The target was a YunG family protein from Bacillales.

Target sequence: MNNINHEKILKALFEAWSIESSSKWTVSNPASGQCGVTAIVIQEIFGGEIVRTKISDGAWHYYNEIHHRRYDFTESQFDVAPQYEDIRSTREEAFSDTNLDQYTYLIKSFKNALGMV

Starting nanobody, numbered sequentially along the chain: QVQLVESGGGSVQPGESLRLSCQASGRGFSEMVMAWYRQAPGKQRELVARIITPDIILYGDSAWGRFTISRDNTRNTVYLQMTSLNVEDTAVYYCNGLRLALSPDEEPEDYWGRGTQVTVSS

Computed backbone of the complex, before any changes:
Amino acid sequence: MNNINHEKILKALFEAWSIESSSKWTVSNPASGQCGVTAIVIQEIFGGEIVRTKISDGAWHYYNEIHHRRYDFTESQFDVAPQYEDIRSTREEAFSDTNLDQYTYLIKSFKNALGMV
Amino acid sequence: QVQLVESGGGSVQPGESLRLSCQASGRGFSEMVMAWYRQAPGKQRELVARIITPDIILYGDSAWGRFTISRDNTRNTVYLQMTSLNVEDTAVYYCNGLRLALSPDEEPEDYWGRGTQVTVSS
């Protein structure tokens, strides 16, 4: 069973997320609106698949599956955890939830937070 | 342009250890995600270990608990310390380097070494 350092990754994401990676970002909810852009960046670095589930407002929520294990790094944006269906998705589908400026910001800020400069 | 050269392969008996090295030339080693892959005869290439930072490492199932990946950014080198080797670890081991794309329209830069043979037999 592969075990990625979830705690360190999440700490780096909290440092990296800002209004520049999502217009819904707040100090009290830094993960808000970050799911698509985060799923793409995580897949780029760690590999695996992007997966999705429907949430209560009818929108898609994007997250990751790495070595057959679910990782929802933006789960903290929700008061109640989603009903995870782990439906296979794509980078293109997840990108519809973000834009080039937000993606470019997050990949750079996350690399810096990880010390990859 | 990055070139990757593996070394340290060889023949050993079950239970023994080997240390593989991968020397990178060119620019930007410290910003690359480095990895070891292997390919046994008749099998597809599989991830052995990936190192993003010294503290953030992903191990494949076959390596977990027995192998350790590390990197030295001052020497542009990645290591794979292999212990408790068994015959199923016999493979060509490849060094891989990945420079992340800054745009979803771009592909990451993906570099491969030529590989080093590891043979475990009694």
């Amino acid at each position: 069973m592969n075990n990625i350092n979830h705690e360190k990754i999440l700490k780096a994401l909290f440092e990296a997320w800002s209004i520049e990676s999502s217009s819904k970002w707040t100090v009290s909810n830094p993960a808000s609106g970050q799911c698509g852009v985060t799923a793409i960046v995580i897949q780029e670095i760690f590999g695996g698949e992007i997966v999705r589930t429907k949430i209560s407002d009818g929108a898609w929520h994007y997250y990751n599956e790495i070595h057959h294990r679910r990782y929802d790094f933006t789960e903290s944006q929700f008061d109640v955890a989603p009903q995870y269906e782990d439906i296979r998705s794509t980078r293109e589908e997840a990108f519809s939830d973000t834009n080039l400026d937000q993606y470019t910001y997050l990949i750079k800020s996350f690399k810096n937070a990880l010390g990859m400069v | 342009q990055v070139q990757l050269v593996e070394s340290g392969g060889g023949s050993v008996q079950p239970g023994e250890s080997l240390r593989l090295s991968c020397q990178a030339s060119g620019r930007g080693f410290s910003e690359m995600v480095m990895a070891w892959y292997r390919q046994a005869p008749g099998k597809q290439r599989e991830l052995v270990a990936r190192i993003i930072t010294p503290d953030i490492i992903l191990y494949g199932d076959s390596a977990w608990g027995r192998f350790t990946i590390s990197r030295d950014n001052t020497r542009n080198t990645v290591y794979l310390q292999m212990t408790s080797l068994n015959v199923e670890d016999t493979a060509v081991y490849y060094c891989n380097g990945l420079r992340l794309a800054l745009s979803p329209d771009e592909e990451p830069e993906d570099y491969w070494g030529r590989g080093t043979q590891v043979t475990v037999s009694s």

All structures and binding effects described here were computed, not measured.

## Round 1: CDR3 positions 101 and 103

The binder received p.Ala101Ser and p.Ser103Gly. Ala101 had formed a backbone hydrogen bond with target Tyr103, while Ser103 grazed target Leu100 and Tyr103. In predicted binding, the pair was a step backward from the starting design. No reliable pose emerged, leaving the cause unclear.

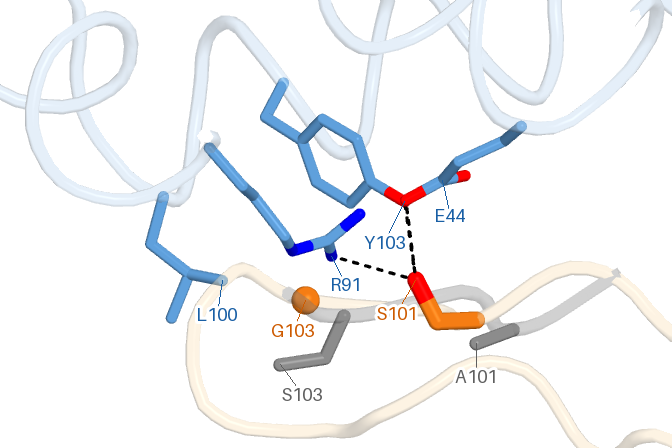
Changes p.Ala101Ser and p.Ser103Gly near target Leu100 and Tyr103, with old side chains gray, new ones orange and target residues blue. Dashes in these pictures mark polar contacts in a single prediction; only those that persist from model to model count as bonds in the text.

## Round 2: Positions 53 and 100

Next came p.Thr53Met in CDR2 and p.Leu100Trp in CDR3. Thr53 had rested on target Leu114, and binder Leu100 on target Glu44, Ile45 and Lys111. Together the changes were predicted to reduce affinity relative to the parent, the best design so far. The pose was uncertain, though either larger side chain might have crowded the interface.

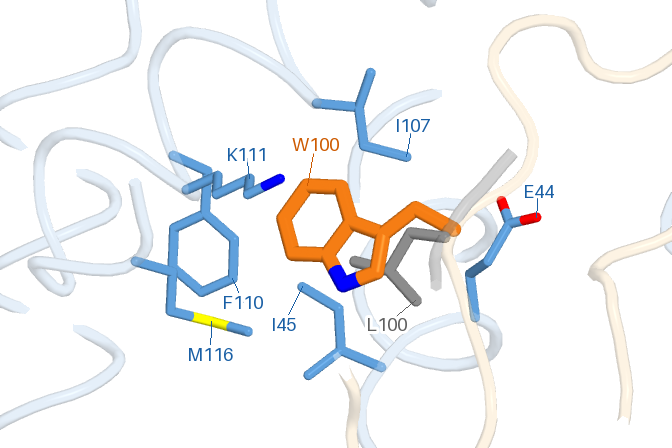
Change p.Leu100Trp near target Glu44, Ile45, Ile107 and Lys111.

## Round 3: CDR3 position 104

The change p.Pro104Tyr replaced a proline lying against target Phe95, Leu100 and Tyr103. The variant's predicted affinity increased greatly, and it became the parent. Tyr104 kept those contacts and added packing and a backbone hydrogen bond with target Arg91. Its broad aromatic ring probably covered this largely hydrophobic patch more fully than proline could.

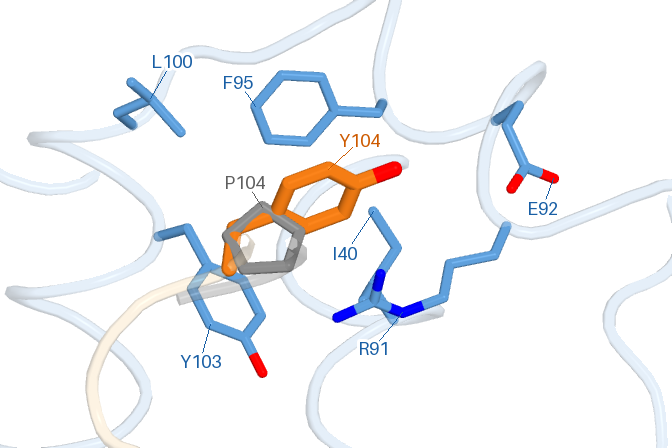
Change p.Pro104Tyr among target Arg91, Phe95, Leu100 and Tyr103.

## Round 4: Positions 30 and 105

This round combined p.Ser30Arg in CDR1 with p.Asp105Gly in CDR3. Ser30 had hydrogen-bonded to the backbone of target Val117, and Asp105 had brushed target Leu100. With both introduced, predicted affinity fell. Arg30 only skimmed target Gly115, Met116 and Val117, and Gly105 made no lasting contact. Binder Tyr104 also lost its hold on target Arg91, a plausible cause of the decline.

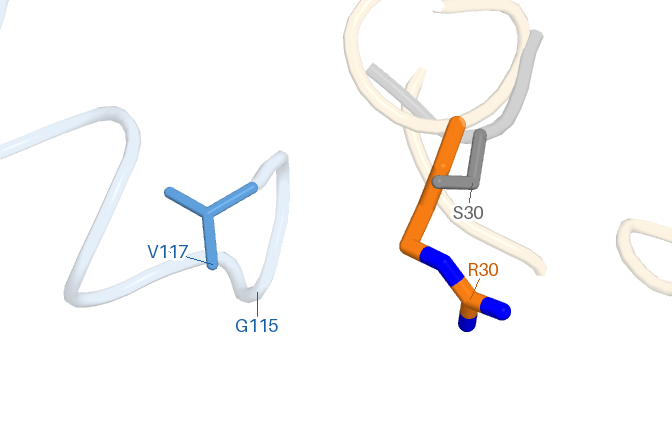
Change p.Ser30Arg beside target Gly115 and Val117.

## Round 5: Positions 50 and 100

Here p.Arg50Trp in CDR2 accompanied p.Leu100Asn. Arg50 had hydrogen-bonded to the backbone of target Phe46, while binder Leu100 lay against target Glu44, Ile45, Ile107 and Lys111. In modelled binding, this was a large step backward. No trustworthy pose was found. Losing the arginine's bond or placing a polar amide against two isoleucines could each have been costly.

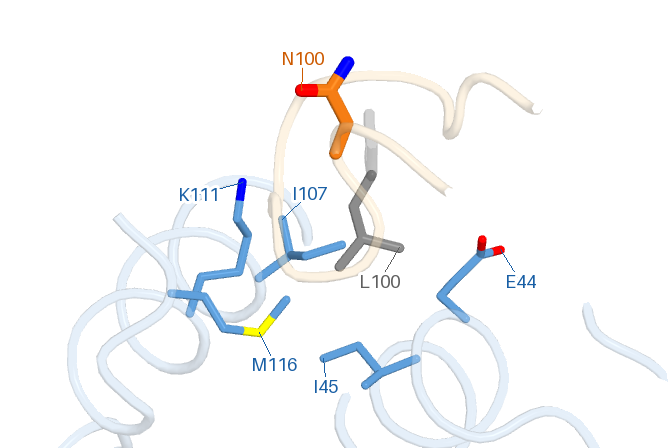
Change p.Leu100Asn near target Ile45 and Ile107, with the variant laid onto the earlier design's pose.

## Round 6: CDR3 position 107

The change p.Glu107Arg reversed the charge of a residue with no persistent target contact. Compared with the parent, it was predicted to reduce affinity. Arg107 did not engage the target either, but the bond from binder Ser30 to target Val117 disappeared, as did binder Leu100's packing on target Ile107. The effect was probably indirect, through loop shape or overall charge.

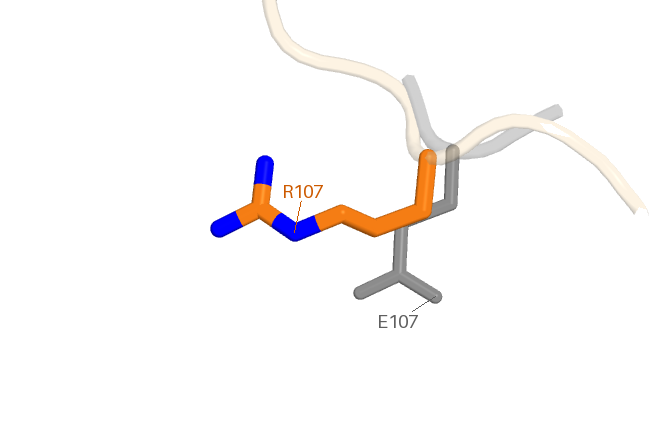
Change p.Glu107Arg, with no target residue close enough to be drawn.

## Round 7: CDR3 positions 105 and 107

Now p.Asp105Gly and p.Glu107Arg were combined. Of the two original residues, only Asp105 had touched the target, lightly, at Leu100. The variant's predicted affinity decreased sharply. Without a dependable pose, contacts could not explain why, although removing both acidic side chains may have unsettled CDR3.

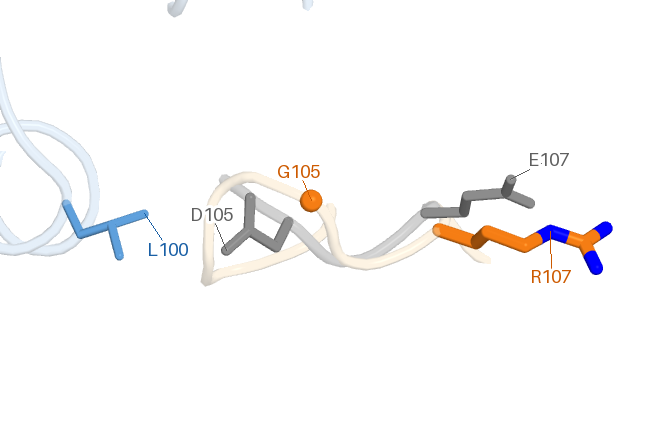
Changes p.Asp105Gly and p.Glu107Arg, with target Leu100.

## Round 8: CDR3 position 105

This time p.Asp105Gly was made alone, removing the side chain that grazed target Leu100. With it introduced, computed affinity fell steeply. Gly105 had no stable contact, and neighboring Tyr104 again lost its packing and hydrogen bond with target Arg91. Glycine frees the backbone, so the aspartate may have served mainly to keep the tyrosine in position.

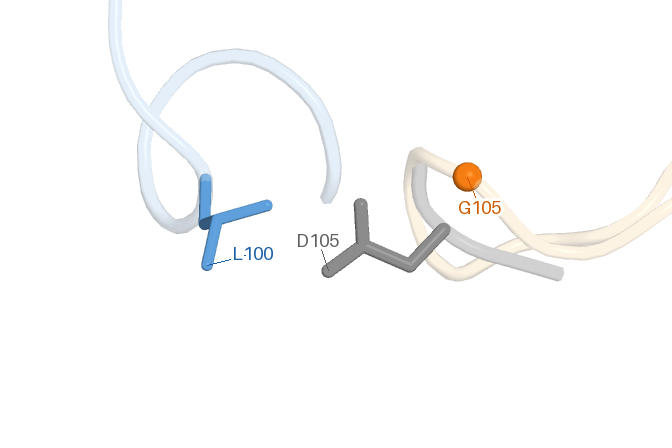
Change p.Asp105Gly near target Leu100.

## Round 9: Positions 30 and 52

The change p.Ser30Arg was paired with p.Ile52Val in CDR2. Ser30 had bonded to the backbone of target Val117, and Ile52 had nestled against target Ile45, Phe46 and Met116. In predicted binding, the pair was an improvement, and it was carried forward. The smaller Val52 kept the same hydrophobic partners, while Arg30 lightly touched target Gly115, Met116 and Val117. These contacts did not explain the gain, and neither change could be credited alone.

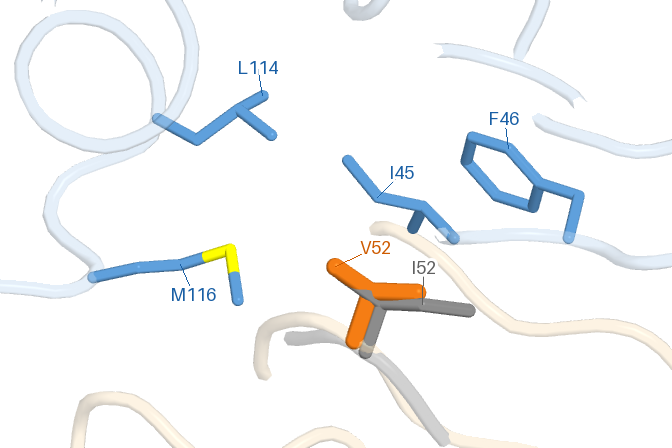
Change p.Ile52Val against target Ile45, Phe46 and Met116.

## Round 10: CDR3 positions 105 and 107

The new parent received p.Asp105Gly and p.Glu107Arg. As before, Asp105 had skimmed target Leu100 and Glu107 had no regular partner. The pair was predicted to reduce affinity greatly. Neither replacement settled against the target, again suggesting an indirect role for these positions.

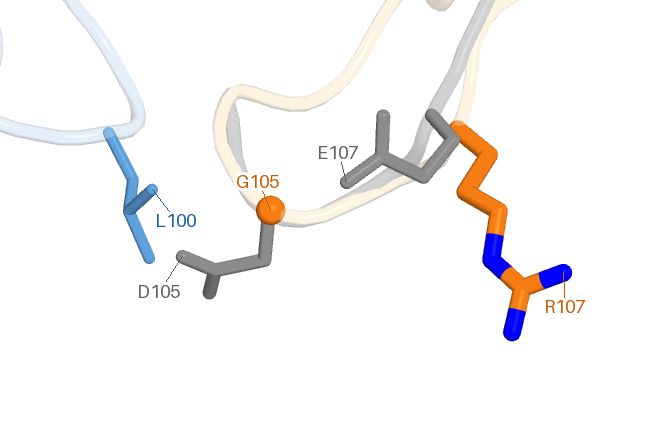
Changes p.Asp105Gly and p.Glu107Arg, shown with target Leu100.

## Round 11: CDR3 position 104

The change p.Tyr104Asp removed the ring that spanned target Arg91, Phe95, Leu100 and Tyr103. The variant's modelled affinity decreased sharply. Asp104 touched only target Leu100, and binder Leu102 lost its backbone hydrogen bond with target Thr104. A short, charged side chain apparently could not cover this patch, even with an arginine nearby as a possible partner.

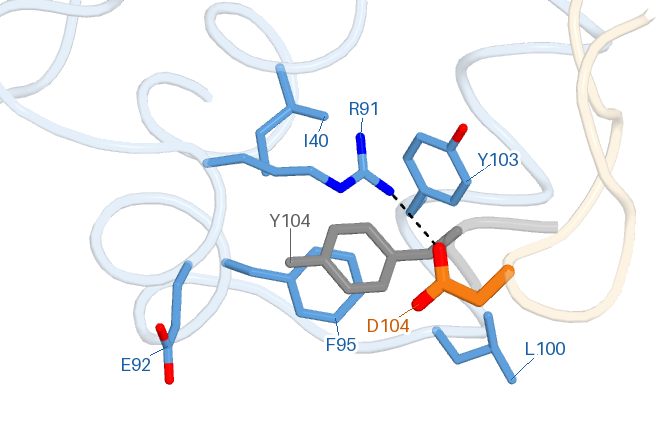
Change p.Tyr104Asp near target Arg91, Phe95, Leu100 and Tyr103.

## Round 12: CDR3 position 105

The single change p.Asp105Gly was tried in the current parent, where Asp105 still brushed target Leu100. With glycine introduced, predicted affinity fell. That light contact vanished, and binder Tyr104 once more let go of target Arg91, strengthening the inference that Asp105 supported its neighbor.

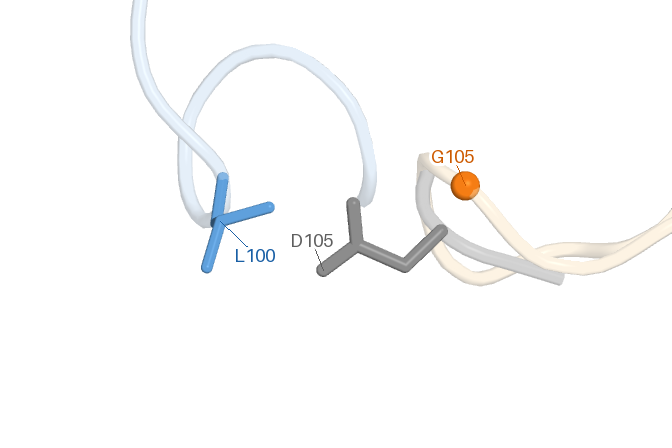
Change p.Asp105Gly beside target Leu100.

## Round 13: Positions 50 and 102

This round joined p.Arg50Thr with p.Leu102Ile in CDR3. Arg50 had packed against target Phe46 and bonded to its backbone. Leu102 had made a backbone hydrogen bond with target Thr104 and leaned on target Lys108. In computed binding, the pair was a large step backward. Thr50 no longer engaged the target, while Ile102 touched both of leucine's partners but lacked the hydrogen bond. Threonine's short reach or isoleucine's branching near the backbone could have been responsible.

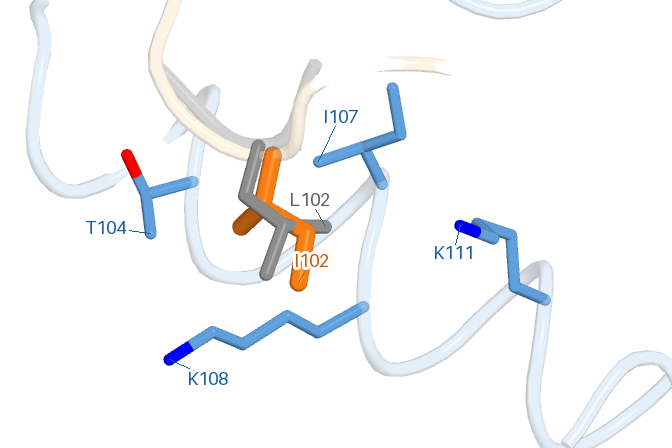
Change p.Leu102Ile near target Thr104 and Lys108.

## Round 14: CDR2 positions 56 and 57

The changes were p.Ile56Leu and p.Ile57Phe. Ile56 had sat against target Lys8, Ile9 and Phe46, while Ile57 grazed target Asn3 and Ile4. The pair was predicted to enhance affinity, and this variant became the parent.

Leu56 kept isoleucine's partners and also reached target Asn5 and Leu114, whereas Phe57 remained peripheral. Binder Leu58 shifted from target His67 to Phe46, binder Leu47 picked up His67, and binder Asp55 lost its backbone bond with target Asn5. Better hydrophobic packing around target Phe46 was a plausible reason, although neither change was tested alone.

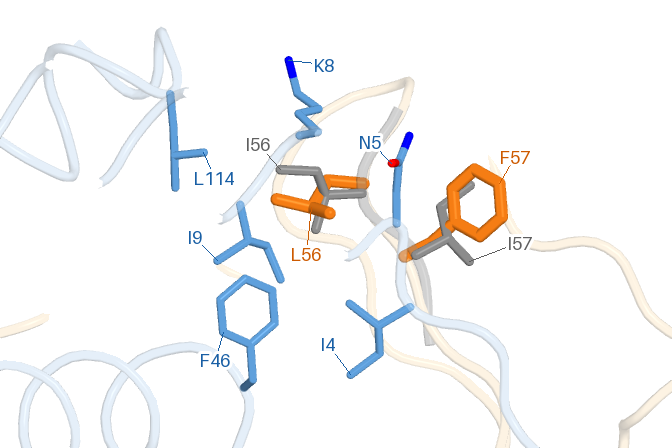
Changes p.Ile56Leu and p.Ile57Phe near target Ile4, Lys8, Ile9, Phe46 and Leu114.

## Round 15: CDR1 position 30

The change p.Arg30Asn replaced an arginine that now rested on target Val117. The variant's predicted affinity was roughly maintained, and the parent was kept. Asn30 only brushed target Met116 and Val117, and binder Tyr59 lost its backbone bond with target Asn2. This position, facing the target's C-terminal tail, seemed not to need a positive charge.

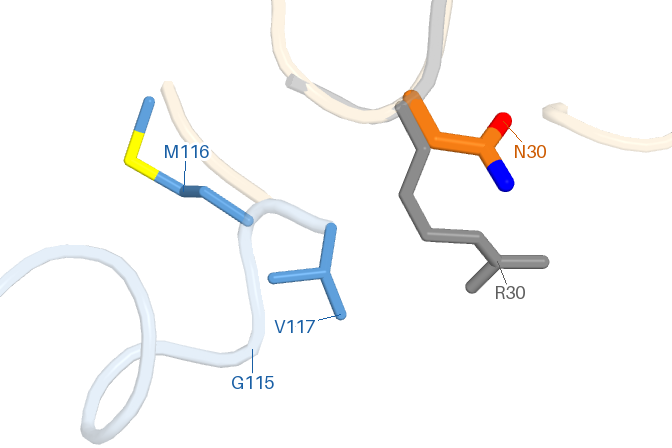
Change p.Arg30Asn beside target Met116 and Val117.

## Round 16: Positions 33 and 104

Here p.Val33Thr in CDR1 accompanied p.Tyr104Arg. Val33 had lightly touched target Ile45 and Met116, and Tyr104 had covered target Arg91, Phe95, Leu100 and Tyr103. With both introduced, modelled affinity fell steeply. Thr33 kept valine's light contacts, but Arg104 retained only target Leu100, and binder Leu102 lost target Thr104 and Lys108. The resemblance to round 11 pointed to the missing ring, though Thr33 may have contributed.

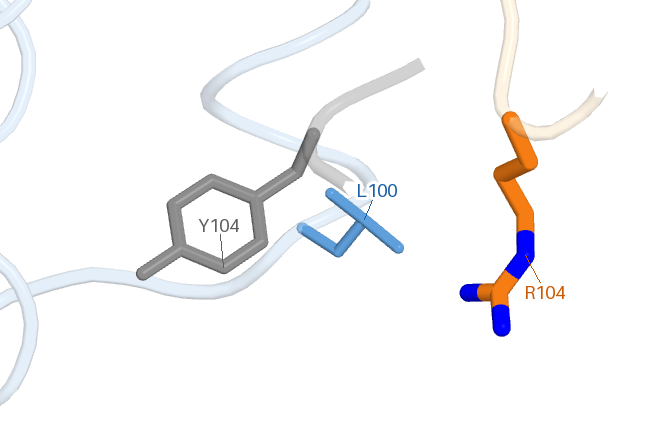
Change p.Tyr104Arg near target Leu100, with the old binder laid onto the new pose.

## Round 17: Positions 57 and 104

The binder received p.Phe57His and p.Tyr104Glu. Phe57 had skimmed target Asn3 and Ile4, while Tyr104 occupied the patch around target Phe95. In predicted binding, this was a large step backward. His57 kept the same glancing contacts, but Glu104 made no stable ones. Binder Leu102 lost its bond with target Thr104, and binder Leu47 left target His67. Another charged residue at 104 was the likelier cause, although it was not isolated.

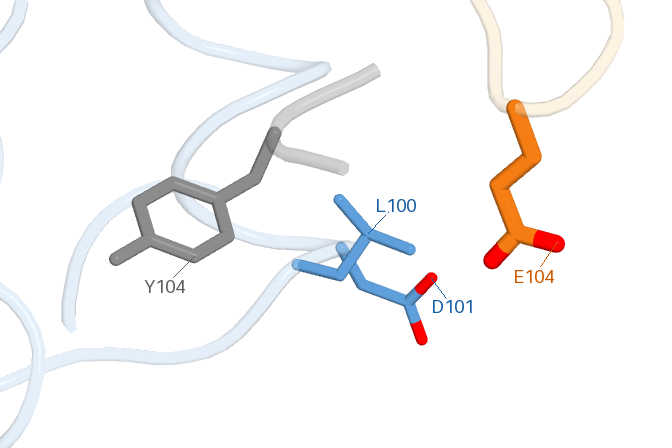
Change p.Tyr104Glu near target Leu100 and Asp101, with the old binder laid onto the new pose.

## The best design and what the target wants

The best design came from round 14 and carried p.Ser30Arg, p.Ile52Val, p.Ile56Leu, p.Ile57Phe and p.Pro104Tyr. It was predicted to bind far better than the starting nanobody, with a confidently modelled interface.

Final sequence: QVQLVESGGGSVQPGESLRLSCQASGRGFREMVMAWYRQAPGKQRELVARIVTPDLFLYGDSAWGRFTISRDNTRNTVYLQMTSLNVEDTAVYYCNGLRLALSYDEEPEDYWGRGTQVTVSS

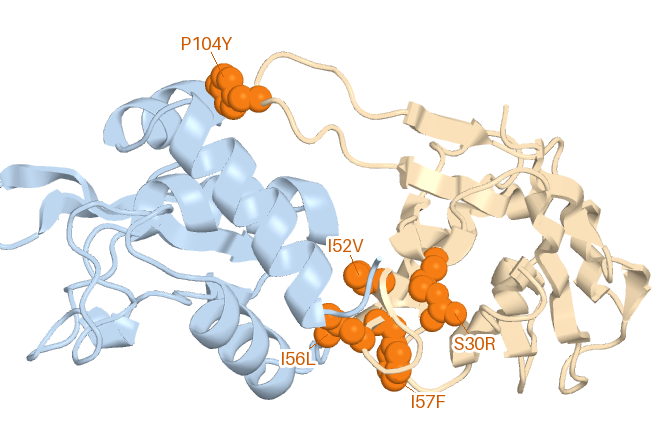
The final complex, with the target pale blue, the binder pale orange and side chains that differ from the start as orange spheres.

The predictions favored a binder that covers two largely hydrophobic patches. On one, CDR3 Tyr104 laid an aromatic ring across target Arg91, Phe95, Leu100 and Tyr103. On the other, aliphatic CDR2 residues Val52, Leu56 and Leu58 gathered around target Phe46, with Arg50 alongside and Asp55 forming a salt bridge to target Lys8. Between the patches, binder Leu100 packed against target Ile45 and Ile107, and binder Leu102 made a backbone bond with target Thr104. Peripheral position 30 accepted arginine or asparagine about equally.

The predictions argued against charged residues at binder position 104, glycine at 105 and arginine at 107, even though the last two positions had little or no direct contact with the target. They also favored keeping binder Arg50, Leu100 and Leu102, with less certainty because these were only replaced alongside other changes.